Interviewer: Which surface does this nanobody cover on its target, a Nif11 domain-containing protein from a Planctomycetaceae bacterium?

The target sequence: MLTNAELKTLAAAVRYASAHYDLKDARQQEEVAHLVQRYGYDRIGEIARAQAVCFPSADCEHGYSEDDHVEDTVSAVFCCLDG

The starting nanobody: QVQLVESGGGLVQAGDSLRLSCAASGRTSRYYPMGWFRQALGKEREFVAVISWSGRSTYYTDSVKGRFTISRDNAKNTVYLQMNSLKPEDTAVYYCARAGPGRLLLIGKSNEADYWGQGTQVTVSS

The two are predicted to dock like this:
């Protein structure tokens, strides 16, 4: 079970990724990596996807849906941990 | 470190089908958008297709829509391009690419890919 503090930490990363398709800095990357190490990609991915629904795209482009935005948001959270 | 290796290219006749494969070496390609580009002799490399990390979203350039299908098998770390109803204008070197984070829409922006394969030649004769 993620704590309320852990959920808040993940939500901040998801919010930043939804706007920038990146994580804010090395500290945020470390925080998310720690959560993934503790709970696993599947659990963190499930929660991140649910949180991403709360941060809709500011601008829609041709053929790009909110579901696509959620896809890209979760991808960005995990891709920034690749190393 | 990621290496992308394309295979499945060859010489075929117009109307034939061909399936390209892109095997990725690396532990984390699962969470990346993946795509195909092609470059005909004397032309700039152009976008063909892209698939999201989960496979839920796909996009195609207009000239291949309805004929080509991109898919992925994350257990095999492989991305495919099924090419049906091939035409001489599909003749090109086909490149597999792994997008950067959040870059599902690589349309017209080949510089948005982090890794590229060496390419596989597809030649379609009439």
């Amino acid at each position: 079970m993620l704590t309320n503090a852990e959920l808040k930490t993940l939500a901040a990363a998801v919010r930043y990724a939804s706007a920038h398709y990146d994580l804010k800095d090395a500290r945020q990357q470390e925080e998310v990596a720690h959560l993934v190490q503790r709970y696993g990609y599947d659990r963190i991915g499930e929660i991140a996807r649910a949180q991403a629904v709360c941060f809709p795209s500011a601008d829609c482009e041709h053929g790009y849906s909110e579901d696509d935005h959620v896809e890209d948001t979760v991808s960005a959270v995990f891709c920034c941990l690749d190393g | 470190q990621v290496q992308l290796v394309e295979s499945g290219g060859g010489l075929v006749q117009a109307g034939d089908s061909l399936r390209l494969s892109c095997a990725a070496s690396g532990r984390t390609s699962r969470y990346y958008p993946m795509g195909w580009f092609r470059q005909a002799l004397g032309k700039e490399r152009e976008f063909v297709a892209v698939i999201s990390w989960s496979g839920r979203s796909t996009y195609y350039t207009d000239s291949v829509k309805g004929r080509f299908t991109i898919s992925r098998d994350n257990a095999k770390n492989t991305v495919y391009l099924q090419m049906n109803s091939l035409k001489p204008e599909d003749t090109a070197v086909y490149y597999c690419a792994r997008a950067g984070p959040g870059r599902l829409l690589l349309i017209g922006k080949s510089n948005e890919a982090d890794y590229w394969g060496q390419g596989t030649q597809v030649t379609v004769s009439s």

Designer: A largely helical, acid-rich face. Every structure and outcome here is a computed prediction, with nothing measured in an assay, and numbering runs sequentially along each chain. The nanobody's CDR2 lies against target D68 and E71, CDR1 reaches target Y41, F78, C79 and D82, and CDR3 touches target Y64, D68, D72 and C79. Each variant is compared with the incumbent, the best design so far.

Interviewer: Take W53T, in CDR2. The tryptophan rests against target R49, E71, V74 and S75, and hydrogen-bonds to E71. Is the variant predicted to bind more strongly or more weakly?

Designer: More weakly, and with no reliable binding pose. Threonine is probably too small to replace a ring system that spans four target residues.

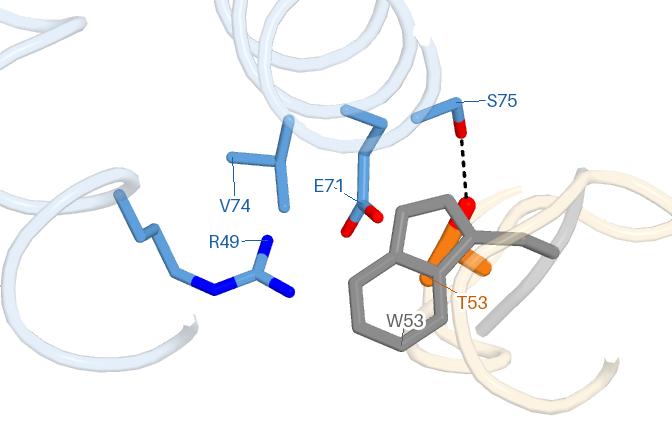
W53T beside target R49, E71, V74 and S75, with the old side chain gray, the new one orange and target residues blue. Here and below, any dashes link polar atoms that lie close in one sampled model; the text follows the consensus of the predictions, so the two can differ.

Interviewer: What about W53Q with Y59T? Binder Y59, also in CDR2, lies against target G63 and D68 and hydrogen-bonds to both. Is this predicted to be the better binder?

Designer: No, it is predicted worse, again without a dependable pose. Two aromatic rings go at once, so I can't divide the blame, though glutamine presumably lacks the broad face that tryptophan offers.

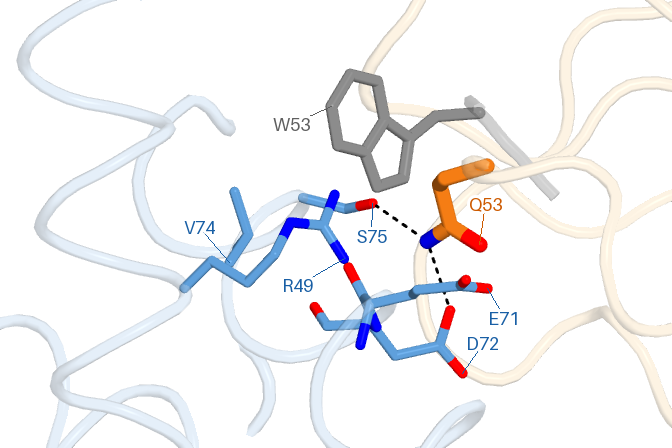
W53Q near target R49, E71, V74 and S75.

Interviewer: In CDR2, S52 touches target E71 and hydrogen-bonds to it. Where does S52D stand relative to the incumbent?

Designer: Far behind in predicted binding, and the model finds no convincing placement. Aspartate puts a negative charge where a hydroxyl meets a glutamate, so repulsion is the likely cause.

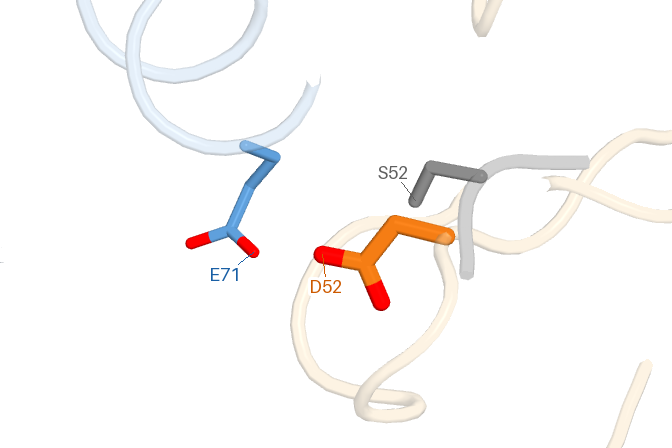
S52D beside target E71.

Interviewer: Y31I, P33F and P101S come together. In CDR1, Y31 leans on target Y41 and F78, and P33 grazes target S75. In CDR3, P101 sits on target C79. Before I order this one, is binding expected to suffer?

Designer: Yes, badly, with no trustworthy pose. Losing an aromatic contact and two prolines that may hold the loops in shape could each matter.

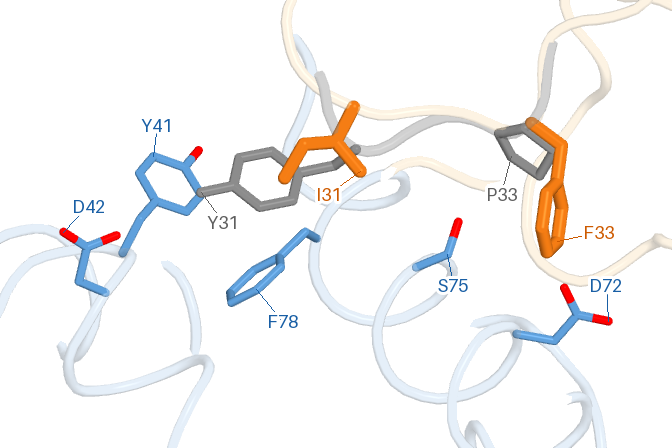
Y31I and P33F laid onto the earlier design's pose, near target Y41, S75 and F78.

Interviewer: Now R56D, P101V and L104Y. R56 in CDR2 touches target R49 and forms a salt bridge with target E71. P101 meets target C79, while L104 in CDR3 contacts target D68 and bonds through its backbone to target D72. Stronger or weaker?

Designer: Much weaker, by prediction, and no pose is credible. Another carboxylate near E71 is a plausible culprit, but the two CDR3 substitutions could also disturb the fit.

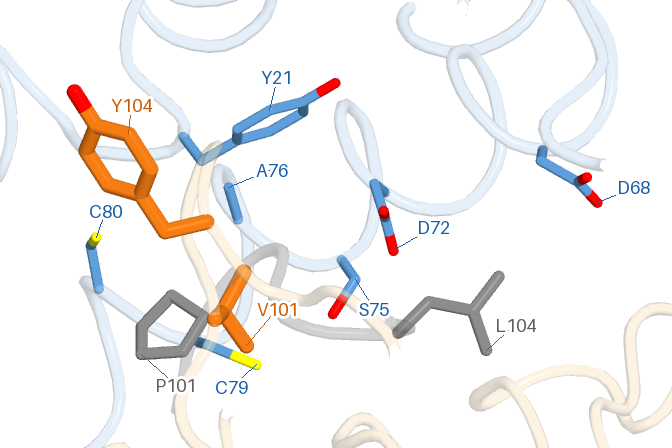
L104Y and P101V laid onto the earlier design's pose, near target D68, D72 and C79.

Interviewer: Y31F removes just a hydroxyl from the ring lying against target Y41 and F78. That residue's backbone also hydrogen-bonds to target S75. Is this the better binder?

Designer: Yes, predicted better, and it becomes the incumbent. F31 keeps all those contacts. Binder W53 gains contact with target F78 while losing one hydrogen bond to E71, and binder L105 reaches target G63. Perhaps a purely nonpolar ring settles more comfortably into this aromatic patch.

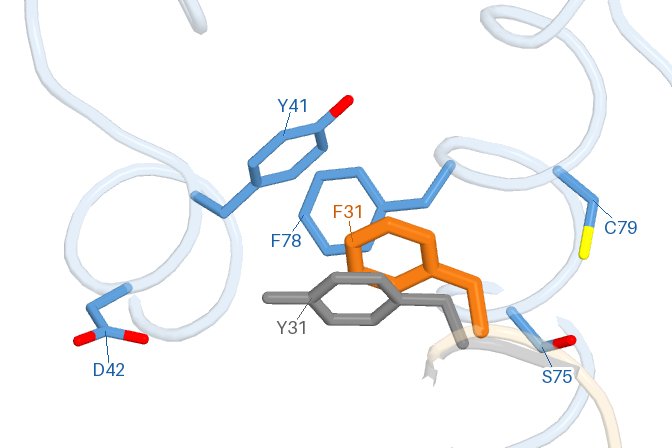
Y31F beside target Y41, S75 and F78.

Interviewer: Consider R27A, P33A and S54A. In CDR1, R27 hydrogen-bonds to the backbone of target D82, and P33 brushes target D72 and S75. In CDR2, S54 hydrogen-bonds to target E71. Where does this variant stand?

Designer: Far behind the incumbent in the predictions, with no reliable pose. Alanine side chains can make neither hydrogen bond, and losing proline may loosen CDR1. Their separate costs are unknown.

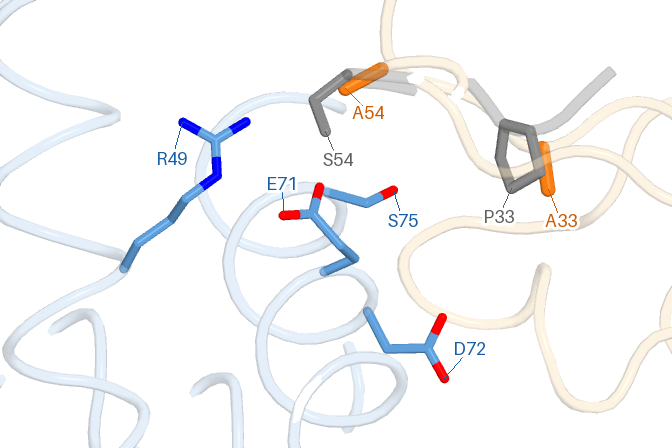
S54A and P33A near target E71, D72 and S75.

Interviewer: F31Y with R56K puts the hydroxyl back on the ring at target Y41 and F78, and replaces the arginine lying against target R49 and E71. Does that hurt?

Designer: Yes, predicted binding suffers. Y31 keeps the same partners, while K56 touches E71 but no longer lies against R49. Binder W53 regains its hydrogen bond to E71, and binder L105 leaves target G63. Restoring tyrosine could account for the decline, so lysine's own effect is unclear.

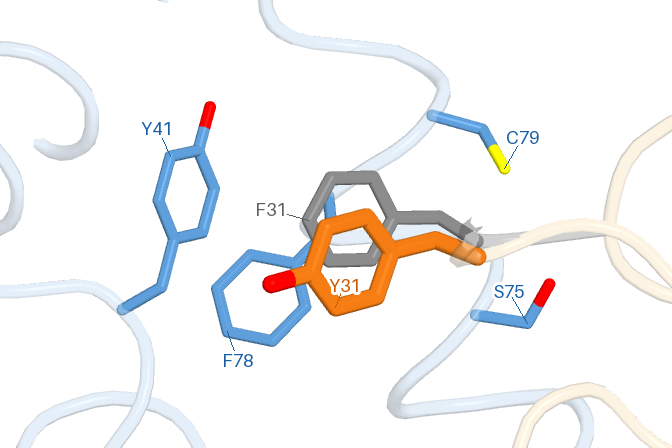
F31Y beside target Y41, S75 and F78.

Interviewer: S57 in CDR2 hydrogen-bonds to target D68. Is S57T stronger or weaker than the incumbent?

Designer: Weaker, in the model. Threonine still has a hydroxyl, yet it only grazes D68 and the bond is gone. Its extra methyl may prevent the hydroxyl from pointing at the carboxylate.

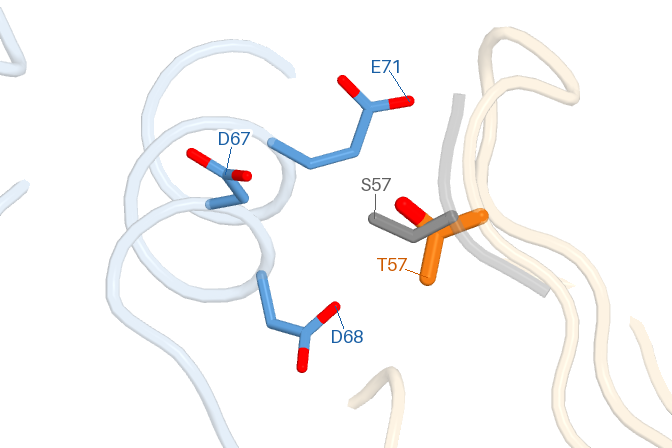
S57T near target D67, D68 and E71.

Interviewer: S52R replaces the serine bonded to target E71 with a positive side chain. Is it predicted to be the better binder?

Designer: No, predicted worse, even though R52 makes salt bridges with target D68 and D72. The pose shifts. Binder W53 loses target S75 and F78 while picking up R49 and a backbone bond to E71, and binder T28 replaces R27 in bonding to target D82. Together with S52D, this suggests the position wants something small and neutral.

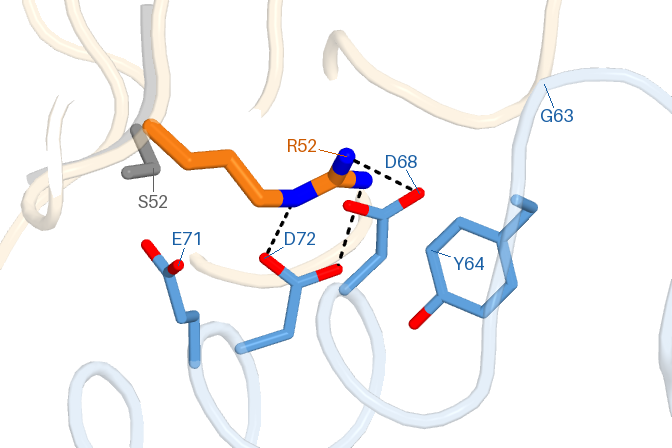
S52R among target D68, E71 and D72.

Interviewer: Then Y32W, S54T and L105S. Y32 in CDR1 rests on target C79, S54 bonds to target E71, and L105 in CDR3 lies against target G63 and Y64. Where does that leave predicted binding?

Designer: Far behind the incumbent. W32 still meets C79 and T54 still bonds to E71, but S105 only brushes target Y64 and D72, and binder R27 loses its bond to target D82. The missing leucine packing is one likely cost, though it isn't isolated.

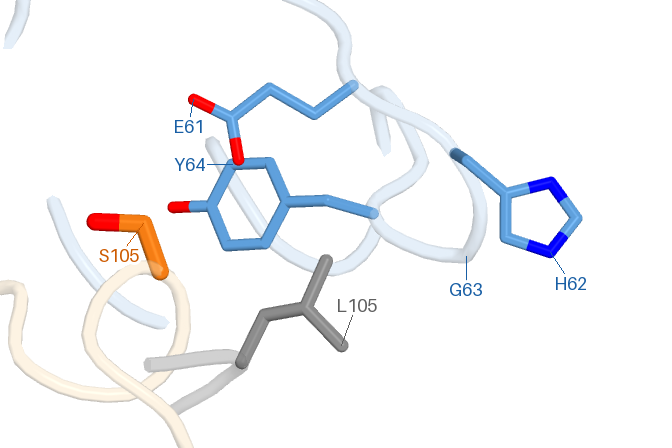
L105S near target G63 and Y64.

Interviewer: Here is F31Y with S110G. F31 lies against target Y41 and F78, and S110 in CDR3 has no lasting target contact. Would I harm binding by ordering it?

Designer: Yes, it is expected to suffer. G110 makes no steady contact either, and Y31 keeps its partners. Binder Y32, W53 and R56 gain polar contacts, but W53 leaves target F78 and binder L105 leaves target G63. That fits a preference for phenylalanine at 31, although glycine may contribute.

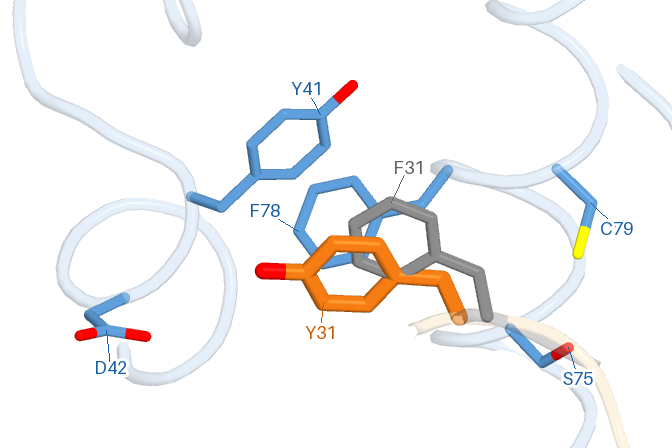
F31Y next to target Y41, F78 and C79.

Interviewer: Try T28F, G55A and Y59H. T28 in CDR1 hardly reaches target D82, and G55 in CDR2 hardly reaches target E71. Y59 lies against target D68 and hydrogen-bonds to it and to the backbone of target G63. Stronger or weaker?

Designer: Predicted stronger, and all three carry into the new incumbent. F28 lies against target L81 and D82, A55 remains marginal, and H59 holds D68 without the G63 bond. Binder S54 adds a backbone bond to E71, while binder R27 loses its bond to D82. The added packing at 28 may help, but the credit can't be assigned.

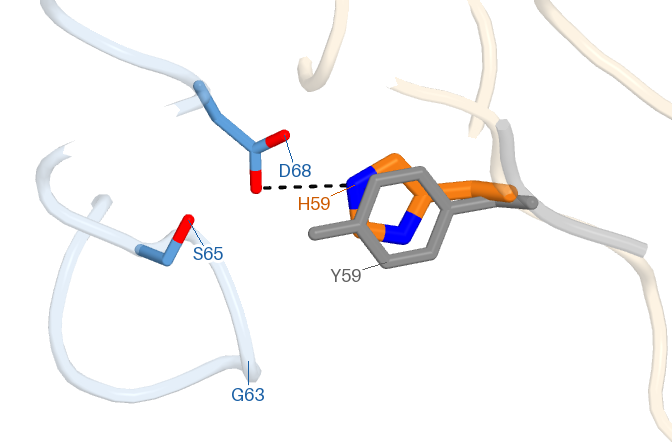
Y59H near target G63, S65 and D68.

Interviewer: F28T with H59Y reverses two of those, changing the ring against target L81 and D82 and the histidine on target D68. Is it the better binder?

Designer: No, predicted far worse. T28 scarcely touches D82, Y59 still bonds to D68, and binder R30 gains a salt bridge with target D42. Since A55 remains, the earlier gain probably depends on F28, H59 or both.

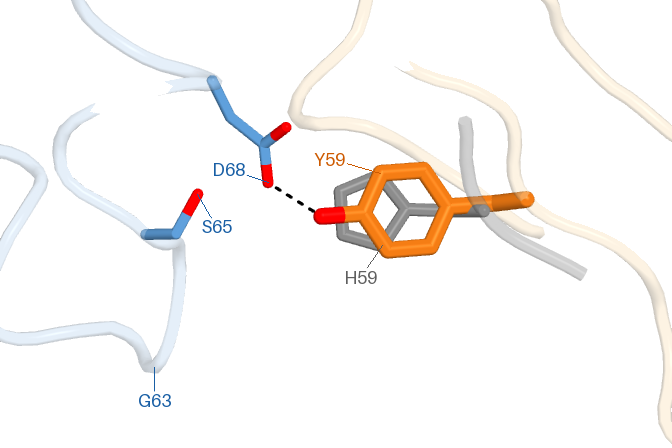
H59Y near target G63, S65 and D68.

Interviewer: Now Y32E and S54T. In this incumbent, Y32 rests on target C79 and hydrogen-bonds to target D82, and S54 bonds to target E71 through both side chain and backbone. Where does the variant stand?

Designer: Far behind in predicted binding, with no dependable pose. Glutamate removes a ring and probably repels D82. Threonine at 54 has now appeared in two poor variants, but never alone.

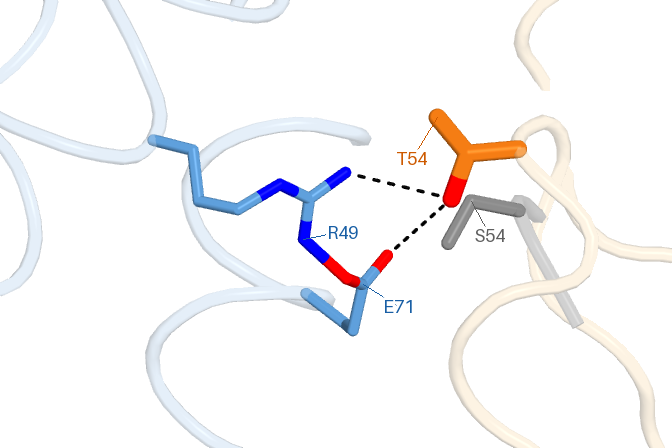
S54T near target R49 and E71.

Interviewer: What of F28R with L106Y? F28 lies against target L81 and D82, and L106 in CDR3 just brushes target D59. Does the pair hurt binding?

Designer: No, it is predicted to help, and both join the incumbent. R28 forms a salt bridge with D82 and hydrogen-bonds to target Y41 and the backbone of target F78. Y106 lies against target E61 and Y64, hydrogen-bonding to E61, and binder F31 gains target C79. Both new side chains seem to anchor the edges of the site, and either could drive the gain.

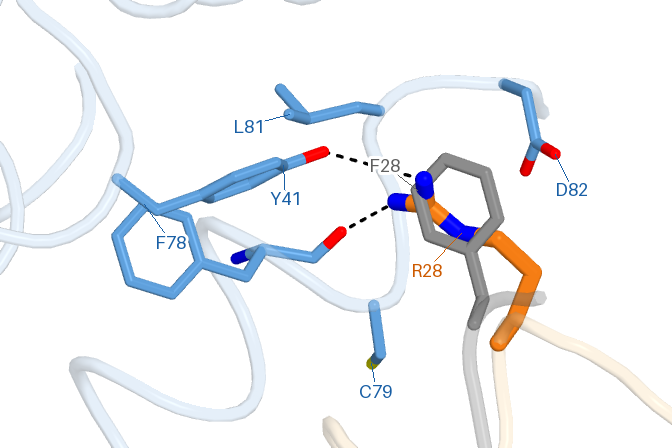
F28R among target Y41, F78, L81 and D82.

Interviewer: Y32K replaces the ring resting on target C79 with a lysine. Stronger or weaker?

Designer: Much weaker, by prediction. K32 still touches C79, and binder R103 gains a salt bridge with target D59. However, binder R28 loses its bond to target F78 and its packing against D82, and binder P101 leaves target A76. Tyrosine may support its neighbours in a way that a flexible, charged chain cannot.

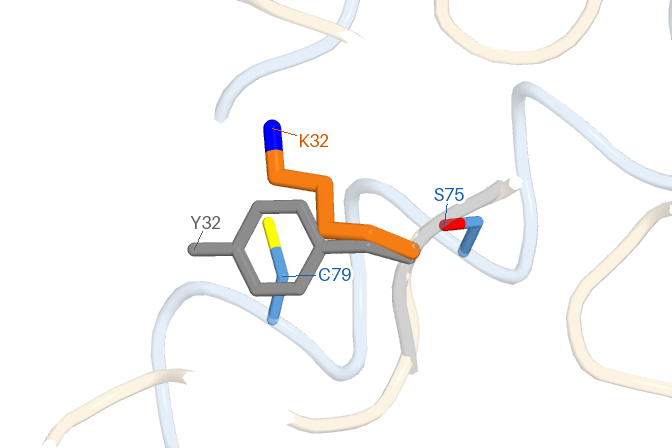
Y32K beside target S75 and C79.

Interviewer: Which design comes out best overall?

Designer: The one carrying T28R, Y31F, G55A, Y59H and L106Y relative to the start. It is predicted to bind far better than the starting nanobody, with a confidently modelled interface.

Its sequence: QVQLVESGGGLVQAGDSLRLSCAASGRRSRFYPMGWFRQALGKEREFVAVISWSARSTHYTDSVKGRFTISRDNAKNTVYLQMNSLKPEDTAVYYCARAGPGRLLYIGKSNEADYWGQGTQVTVSS

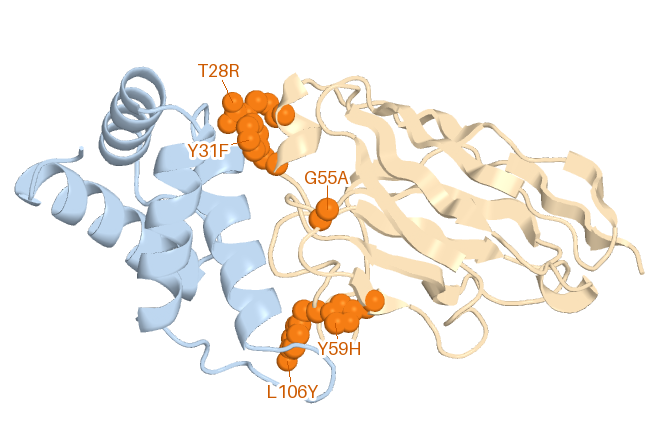
The final complex, with the target pale blue, the binder pale orange and side chains that differ from the start as orange spheres.

Interviewer: So what does this target want from a binder?

Designer: The predictions favor rings over its nonpolar patch: binder F31 on target Y41 and F78, W53 on V74, S75 and F78, and Y32 and P101 on C79. Along the acidic helix they favor neutral hydrogen-bond donors, with serines at binder 52 and 54 for target E71, and S57 and H59 for target D68.

At the edges they favor longer side chains, with binder R28 reaching target D82, and L105 and Y106 meeting target Y64, though the evidence there comes from combined substitutions.

They argue against negative charge near target E71, shrinking binder W53, charge at binder 32, and extra bulk at binder 52 or 57. Even on this acidic face, a new salt bridge is no guarantee of better predicted binding when the surrounding packing gives way.